# Designing a minibinder against a Kazal-like domain

The target is a Kazal-like domain-containing protein from Myxococcota.

Target sequence: MVGGEVGDDCGGLVGLTCGEGLFCAYGPGDLCGAADALGTCAWQPEVCTALWDPVCGCDGRTYSNSCYAASAGVSVSHEGECPAPGNGEGEICGGIAGFRCAAGLACDMSINDFCGADLAGVCVVDDGLGYCTREYMPVCGCDGVTYGNDCERRAAMVALDHEGACR

Starting binder sequence: SVELARLYNKTIAAIESGASDEEVRRLRRAFVEESVFARPSMQRQLRELFERMADEKRAAGDHDAARHYRETFEALRRAQ

Co-folded model of the target and the binder:
């Protein structure tokens, strides 16, 4: 027996699977399986009504209703349509709101010259690390790491705590 | 833009730390003025955020922060 039956636990730290025709259904508070949360194996329906009662799937797609999400083997992340695609280049990301960047963009926190909980950054193209000199002019990042120079801190996308090494 | 994100951060930090009404109003003004250059989708996200934060702070009993978030939401709405 490789996969679980309807009602069995699935997901979690070990990645428990479900049997054929089943999917791992996560409920409210299960964070789509994040943090090693367990789901429960459930049937994938073959037929769904055409009711428009949209949900956002854990795969980031909007489904017409929860039955369509389950038919695709996808748990519901939340009721209602998924948010618009992530924010574009130069737009705000992170912060209290948890704004996401569009695919291919990273949230660059290096724009900040102070530390704080829930700081926002801006979305930038993450096409690889830029090249920095090897000069040693240390700065302290808000992550508690001493960077050899400010270019290295910016490449790590970390906000600036202060010039000089940490401490 | 980098400027908008920085003003966003400073405005929220001032509200959350309990900065003076004058400091919060100064930061709000700069933030709202910069926000009008953002894309419509970003403008909408910011309005929704500040409205949500106002409601959350009111429910938590932090009426000073709630007032500041509400006032910032209204300023964004009027400017956009």
């Amino acid at each position: 027996m490789v996969g679980g039956e309807v009602g069995d636990d699935c997901g979690g730290l070990v990645g428990l699977t479900c049997g054929e025709g089943l999917f791992c259904a996560y409920g409210p508070g299960d964070l789509c399986g994040a943090a090693d949360a367990l789901g429960t194996c459930a049937w994938q329906p073959e037929v769904c009504t055409a009711l428009w009662d949209p949900v956002c799937g854990c795969d980031g797609r909007t489904y017409s209703n929860s039955c369509y999400a389950a038919s695709a083997g996808v748990s519901v992340s939340h009721e209602g349509e998924c948010p618009a695609p992530g924010n574009g280049e130069g737009e705000i990301c992170g912060g209290i709101a948890g704004f996401r960047c569009a695919a291919g963009l990273a949230c660059d926190m290096s724009i900040n010259d102070f530390c704080g909980a829930d700081l926002a950054g801006v979305c930038v193209v993450d096409d690889g690390l830029g090249y920095c000199t090897r000069e040693y002019m240390p700065v302290c990042g808000c992550d508690g790491v001493t960077y050899g120079n400010d270019c290295e801190r910016r490449a790590a996308m970390v906000a600036l705590d202060h010039e000089g090494a940490c401490r | 833009s980098v400027e908008l994100a920085r003003l966003y951060n400073k405005t929220i930090a001032a509200i959350e730390s309990g900065a003076s009404d004058e400091e919060v109003r100064r930061l709000r003004r700069a933030f709202v003025e910069e926000s009008v250059f953002a894309r419509p989708s970003m403008q909408r996200q910011l309005r929704e955020l500040f409205e949500r934060m106002a409601d959350e702070k009111r429910a938590a009993g932090d009426h000073d922060a709630a007032r500041h978030y509400r006032e910032t939401f209204e300023a964004l709405r009027r400017a956009q």

All structures and binding outcomes here are computed predictions, not laboratory measurements.

## Helices 1 and 3 and the loop at position 39

The starting binder is the first template, the design that each mutant modifies and is compared with. Its mutant I12->A + M42->L + Y69->P ranks far lower, with no reliable placement on the target. In the template, binder M42 rests against target E91 and I92, while I12 and Y69 only graze target I96. Proline may disrupt helix 4, but any of the changes could be responsible.

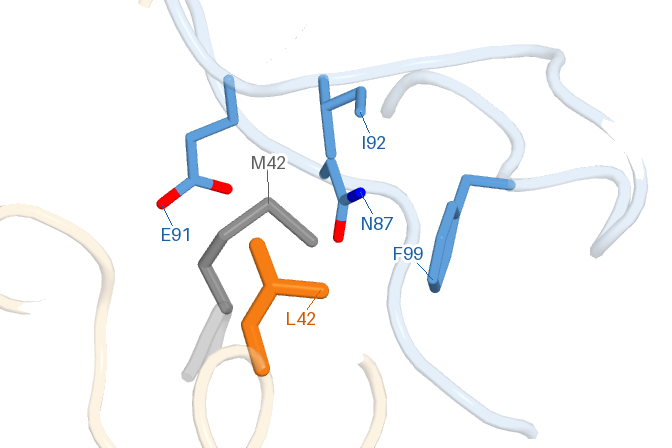
M42->L near target N87, E91, I92 and F99, with the old side chain gray, the new one orange and target residues blue. Each close-up shows one of several predicted models, with close polar atoms joined by dashes; some don't hold up in repeat predictions, and the text doesn't count them.

With R39->A + L49->I, predicted binding is reduced. Alanine cannot keep the salt bridge from binder loop residue R39 to target E91. On helix 3, isoleucine retains leucine's contact with target A97 but loses F99, perhaps because it branches closer to the backbone.

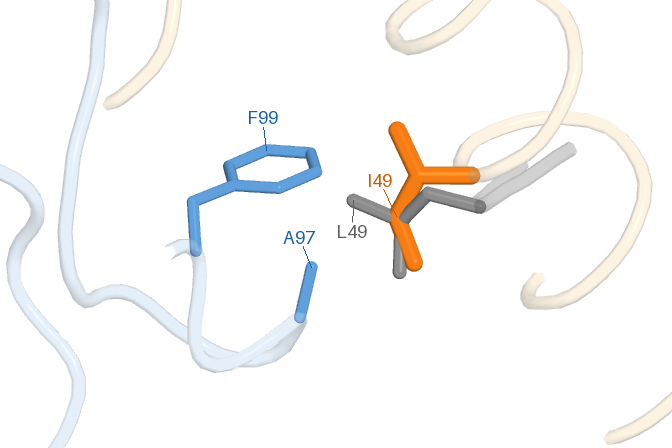
L49->I beside target A97 and F99.

The mutant N9->H + L46->A is far inferior by the score, and its position on the target is uncertain. Binder N9, on helix 1, ordinarily hydrogen-bonds to target N112 and the backbone of A120, an arrangement that a histidine ring may not reproduce. Binder L46 only brushes target I92 and F99, though it could also support the fold.

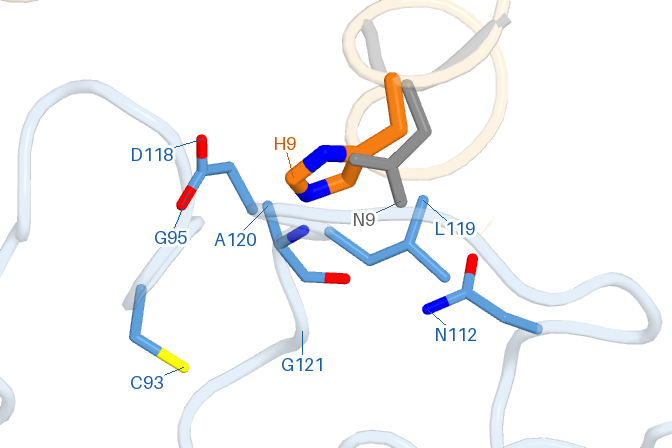
N9->H, overlaid on the template's pose, among target N112, D118, L119 and A120.

V2->N + Y8->L ranks higher and becomes the template. Binder N2 keeps valine's contact with target I111 but not V122, and L8 keeps tyrosine's contact with target I92 but not A120. Meanwhile, binder A5, R6 and N9 gain packing against target I92, I111 and F114, respectively. Helix 1 may be settling into a better fit, though neither change can be credited alone.

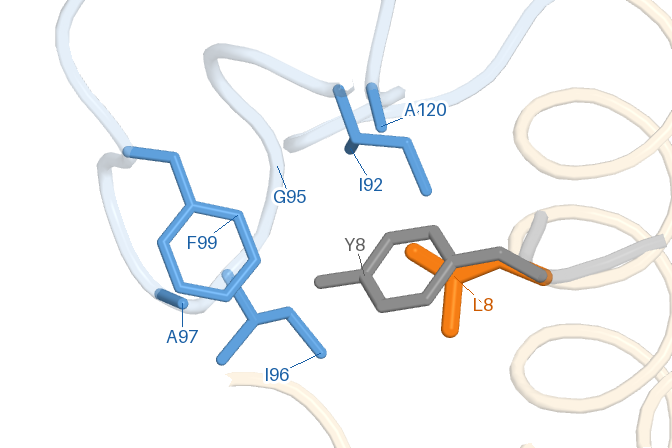
Y8->L near target I92, F99 and A120.

Predicted binding is essentially unchanged by R39->V + R52->Y, so the template stays. Valine replaces the salt bridge to target E91 with simple packing. Binder position 52 gives up a marginal contact with target A97, which binder L49 also leaves. The salt bridge therefore looks dispensable, casting suspicion on L49->I in the earlier pair.

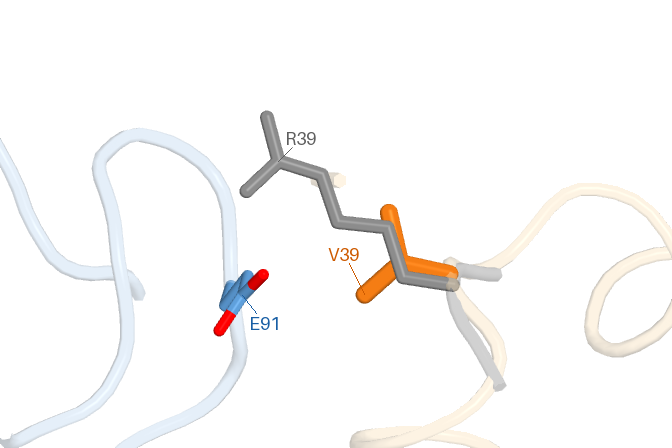
R39->V next to target E91.

## The faces around target A120 and I92

N9->E + Q43->K is expected to hurt badly, and no dependable complex emerges. Binder Q43 has no consistent target contact, so N9 is the likelier cause. Asparagine's amide both donates and accepts hydrogen bonds, whereas the longer, charged glutamate side chain only accepts them.

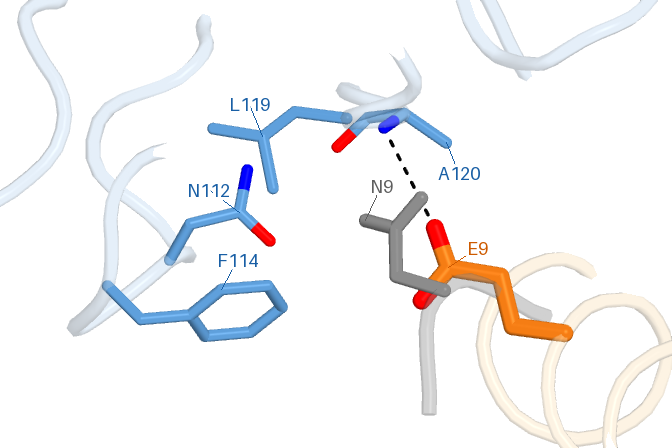
N9->E with target N112, F114, L119 and A120.

R6->P + N9->L also ranks far lower, leaving the binding arrangement unresolved. Binder R6 had packed against target I111 and hydrogen-bonded to its backbone. Proline removes that side chain and tends to break a helix, while leucine has roughly asparagine's shape without its polar groups. Either could unseat helix 1.

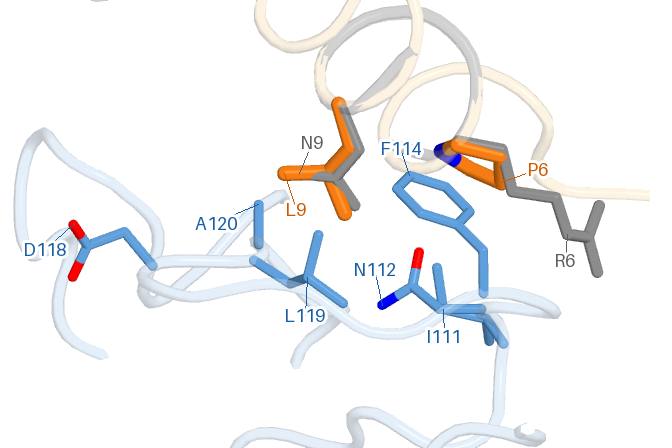
N9->L and R6->P, superimposed on the template's pose, near target I111, N112, F114 and A120.

For L8->Y + Q45->F, predicted binding is sharply reduced, with no trustworthy pose. Binder L8 had lain against target I92, but tyrosine was accommodated here in the starting design. That points tentatively to position 45 on helix 3, where glutamine touches target F99 and makes a hydrogen bond to N87 that phenylalanine cannot supply.

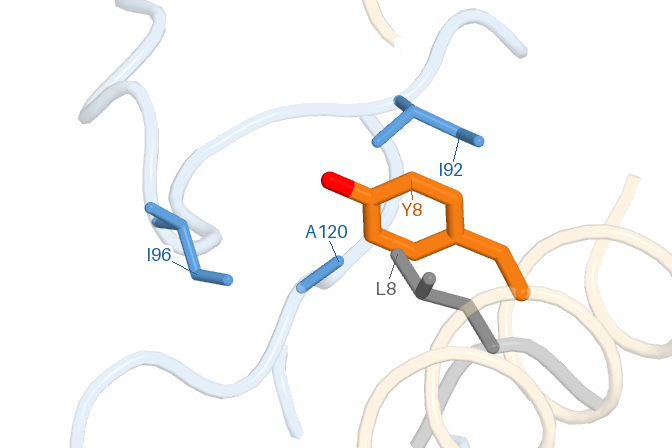
L8->Y beside target I92, I96 and A120.

A5->S + L8->F proves far inferior by the score. Serine trades alanine's packing on target I92 for a hydrogen bond to the backbone of target G121. Phenylalanine reaches target F99 and A120 as well as I92, and binder L46 gains F99. These richer contacts do not explain the drop.

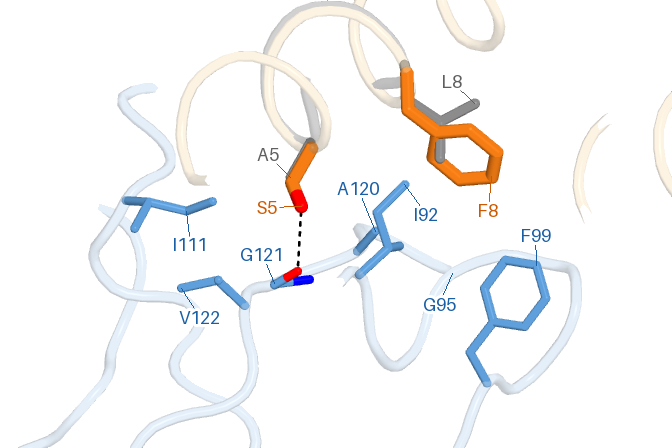
A5->S and L8->F near target I92, F99, A120 and G121.

Predicted binding is improved by M42->Q + M53->Q, and both helix 3 changes join the template. Binder Q42 preserves methionine's contact with target I92, packs against E91 and hydrogen-bonds to the I92 backbone. Binder Q53 touches target I96 as before, while K10 loses target F114. An amide plausibly suits the exposed backbone of this target strand, although Q53 may contribute too.

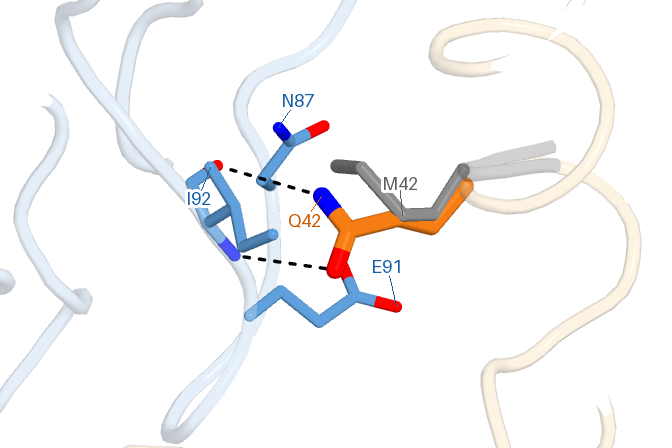
M42->Q with target N87, E91 and I92.

## Contacts with the target loops and E91

A13->Q + L49->F ranks lower. On helix 1, glutamine reaches where alanine did not, touching target F114 and hydrogen-bonding to the backbone of C115, and binder K10 regains F114. On helix 3, phenylalanine keeps target A97 but exchanges F99 for I96, which binder Q53 then loses. As with isoleucine, losing F99 may be the cost.

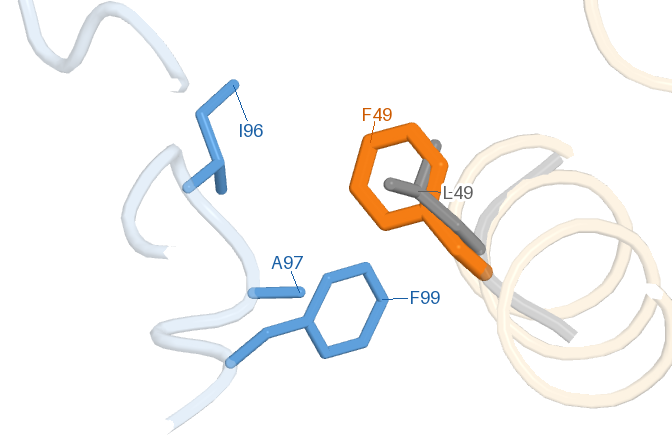
L49->F among target I96, A97 and F99.

N2->R + A5->L is expected to hurt severely, and the mutant cannot be docked with confidence. Template residues N2 and A5 sit against target I111 and I92, respectively. Both replacements are larger and could hold helix 1 away from the target.

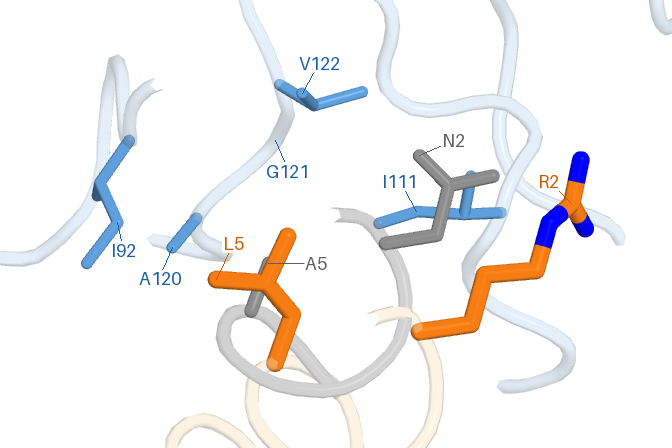
A5->L and N2->R near target I92, I111, A120 and V122.

With L8->Y + Q42->Y, predicted binding is greatly reduced and no convincing pose remains. Binder L8 and Q42 both touch target I92, so a pair of aromatic rings might crowd it. Tyrosine at 42 would probably also forfeit glutamine's hydrogen bond to that residue's backbone.

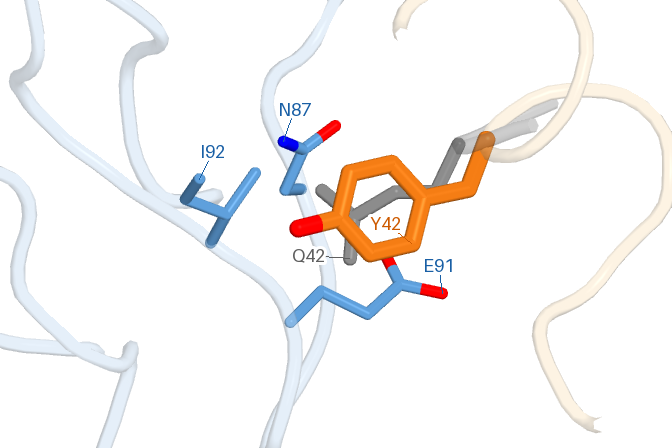
Q42->Y beside target N87, E91 and I92.

L4->A + A13->Q + S41->H is superior by the score, and all three changes are carried forward. Binder H41, on helix 3, packs against and hydrogen-bonds to target E91, which serine scarcely reached. Binder Q13 again engages target F114 and the C115 backbone, while K10 gains target F114 and L49 gains I96. These additions apparently outweigh the packing on target I92 lost at binder positions 4 and 5. The result also suggests that L49->F was the liability when paired with A13->Q.

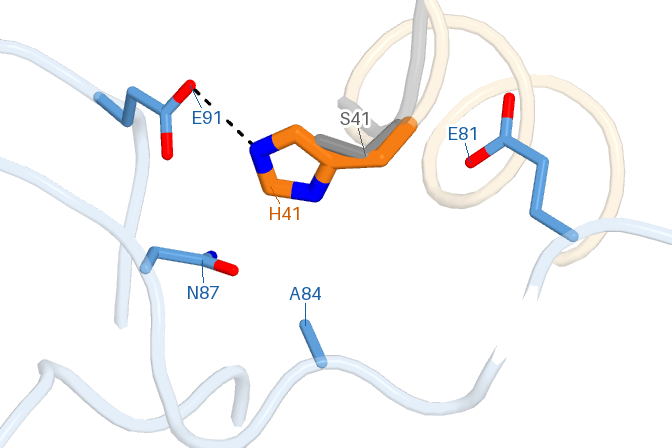
S41->H, with the previous binder laid onto the new pose, near target E81, N87 and E91.

N9->E + Q13->R ranks far lower. Binder E9 keeps target F114, L119 and the A120 backbone hydrogen bond, but loses the bond to N112. Binder R13 still touches target F114 but no longer bonds to the C115 backbone. Binder K10 also leaves F114, while I12 gains target I96. The missing hydrogen bonds are a plausible cause.

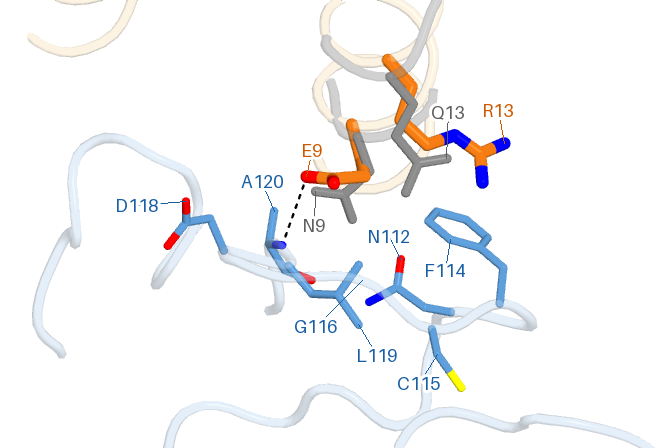
N9->E and Q13->R with target N112, F114, C115, L119 and A120.

## The whole interface

The best design carries V2->N + L4->A + Y8->L + A13->Q + S41->H + M42->Q + M53->Q. It ranks far higher than the starting binder, and its interface is predicted with confidence.

Final binder sequence: SNEAARLLNKTIQAIESGASDEEVRRLRRAFVEESVFARPHQQRQLRELFERQADEKRAAGDHDAARHYRETFEALRRAQ

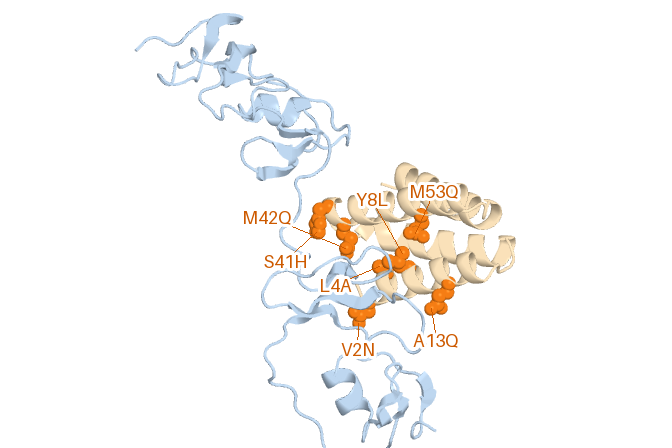
The final complex, with the target pale blue, the binder pale orange and side chains that differ from the start as orange spheres.

The predictions favor a binder that combines hydrogen-bonding side chains with moderately sized hydrophobic ones, although no change is tested alone. On helix 1, they favor asparagine at 9, bonding to target N112 and the A120 backbone; every mutant replacing it ranks far lower. Beside it, binder Q13 reaches the target's C115 backbone and R6 its I111 backbone. Leucine at 8 covers target I92, with alanine at 5 and asparagine at 2 as compact neighbors.

On helix 3, the predictions favor histidine at 41 for target E91, glutamine at 42 for the I92 backbone, glutamine at 45 for N87, and leucine at 49 across I96, A97 and F99. The salt bridge from binder R39 appears optional. The changes to treat warily are prolines within helices, added bulk at binder positions 2 and 5, aromatic replacements at 8, 42, 45 or 49, and isoleucine at 49.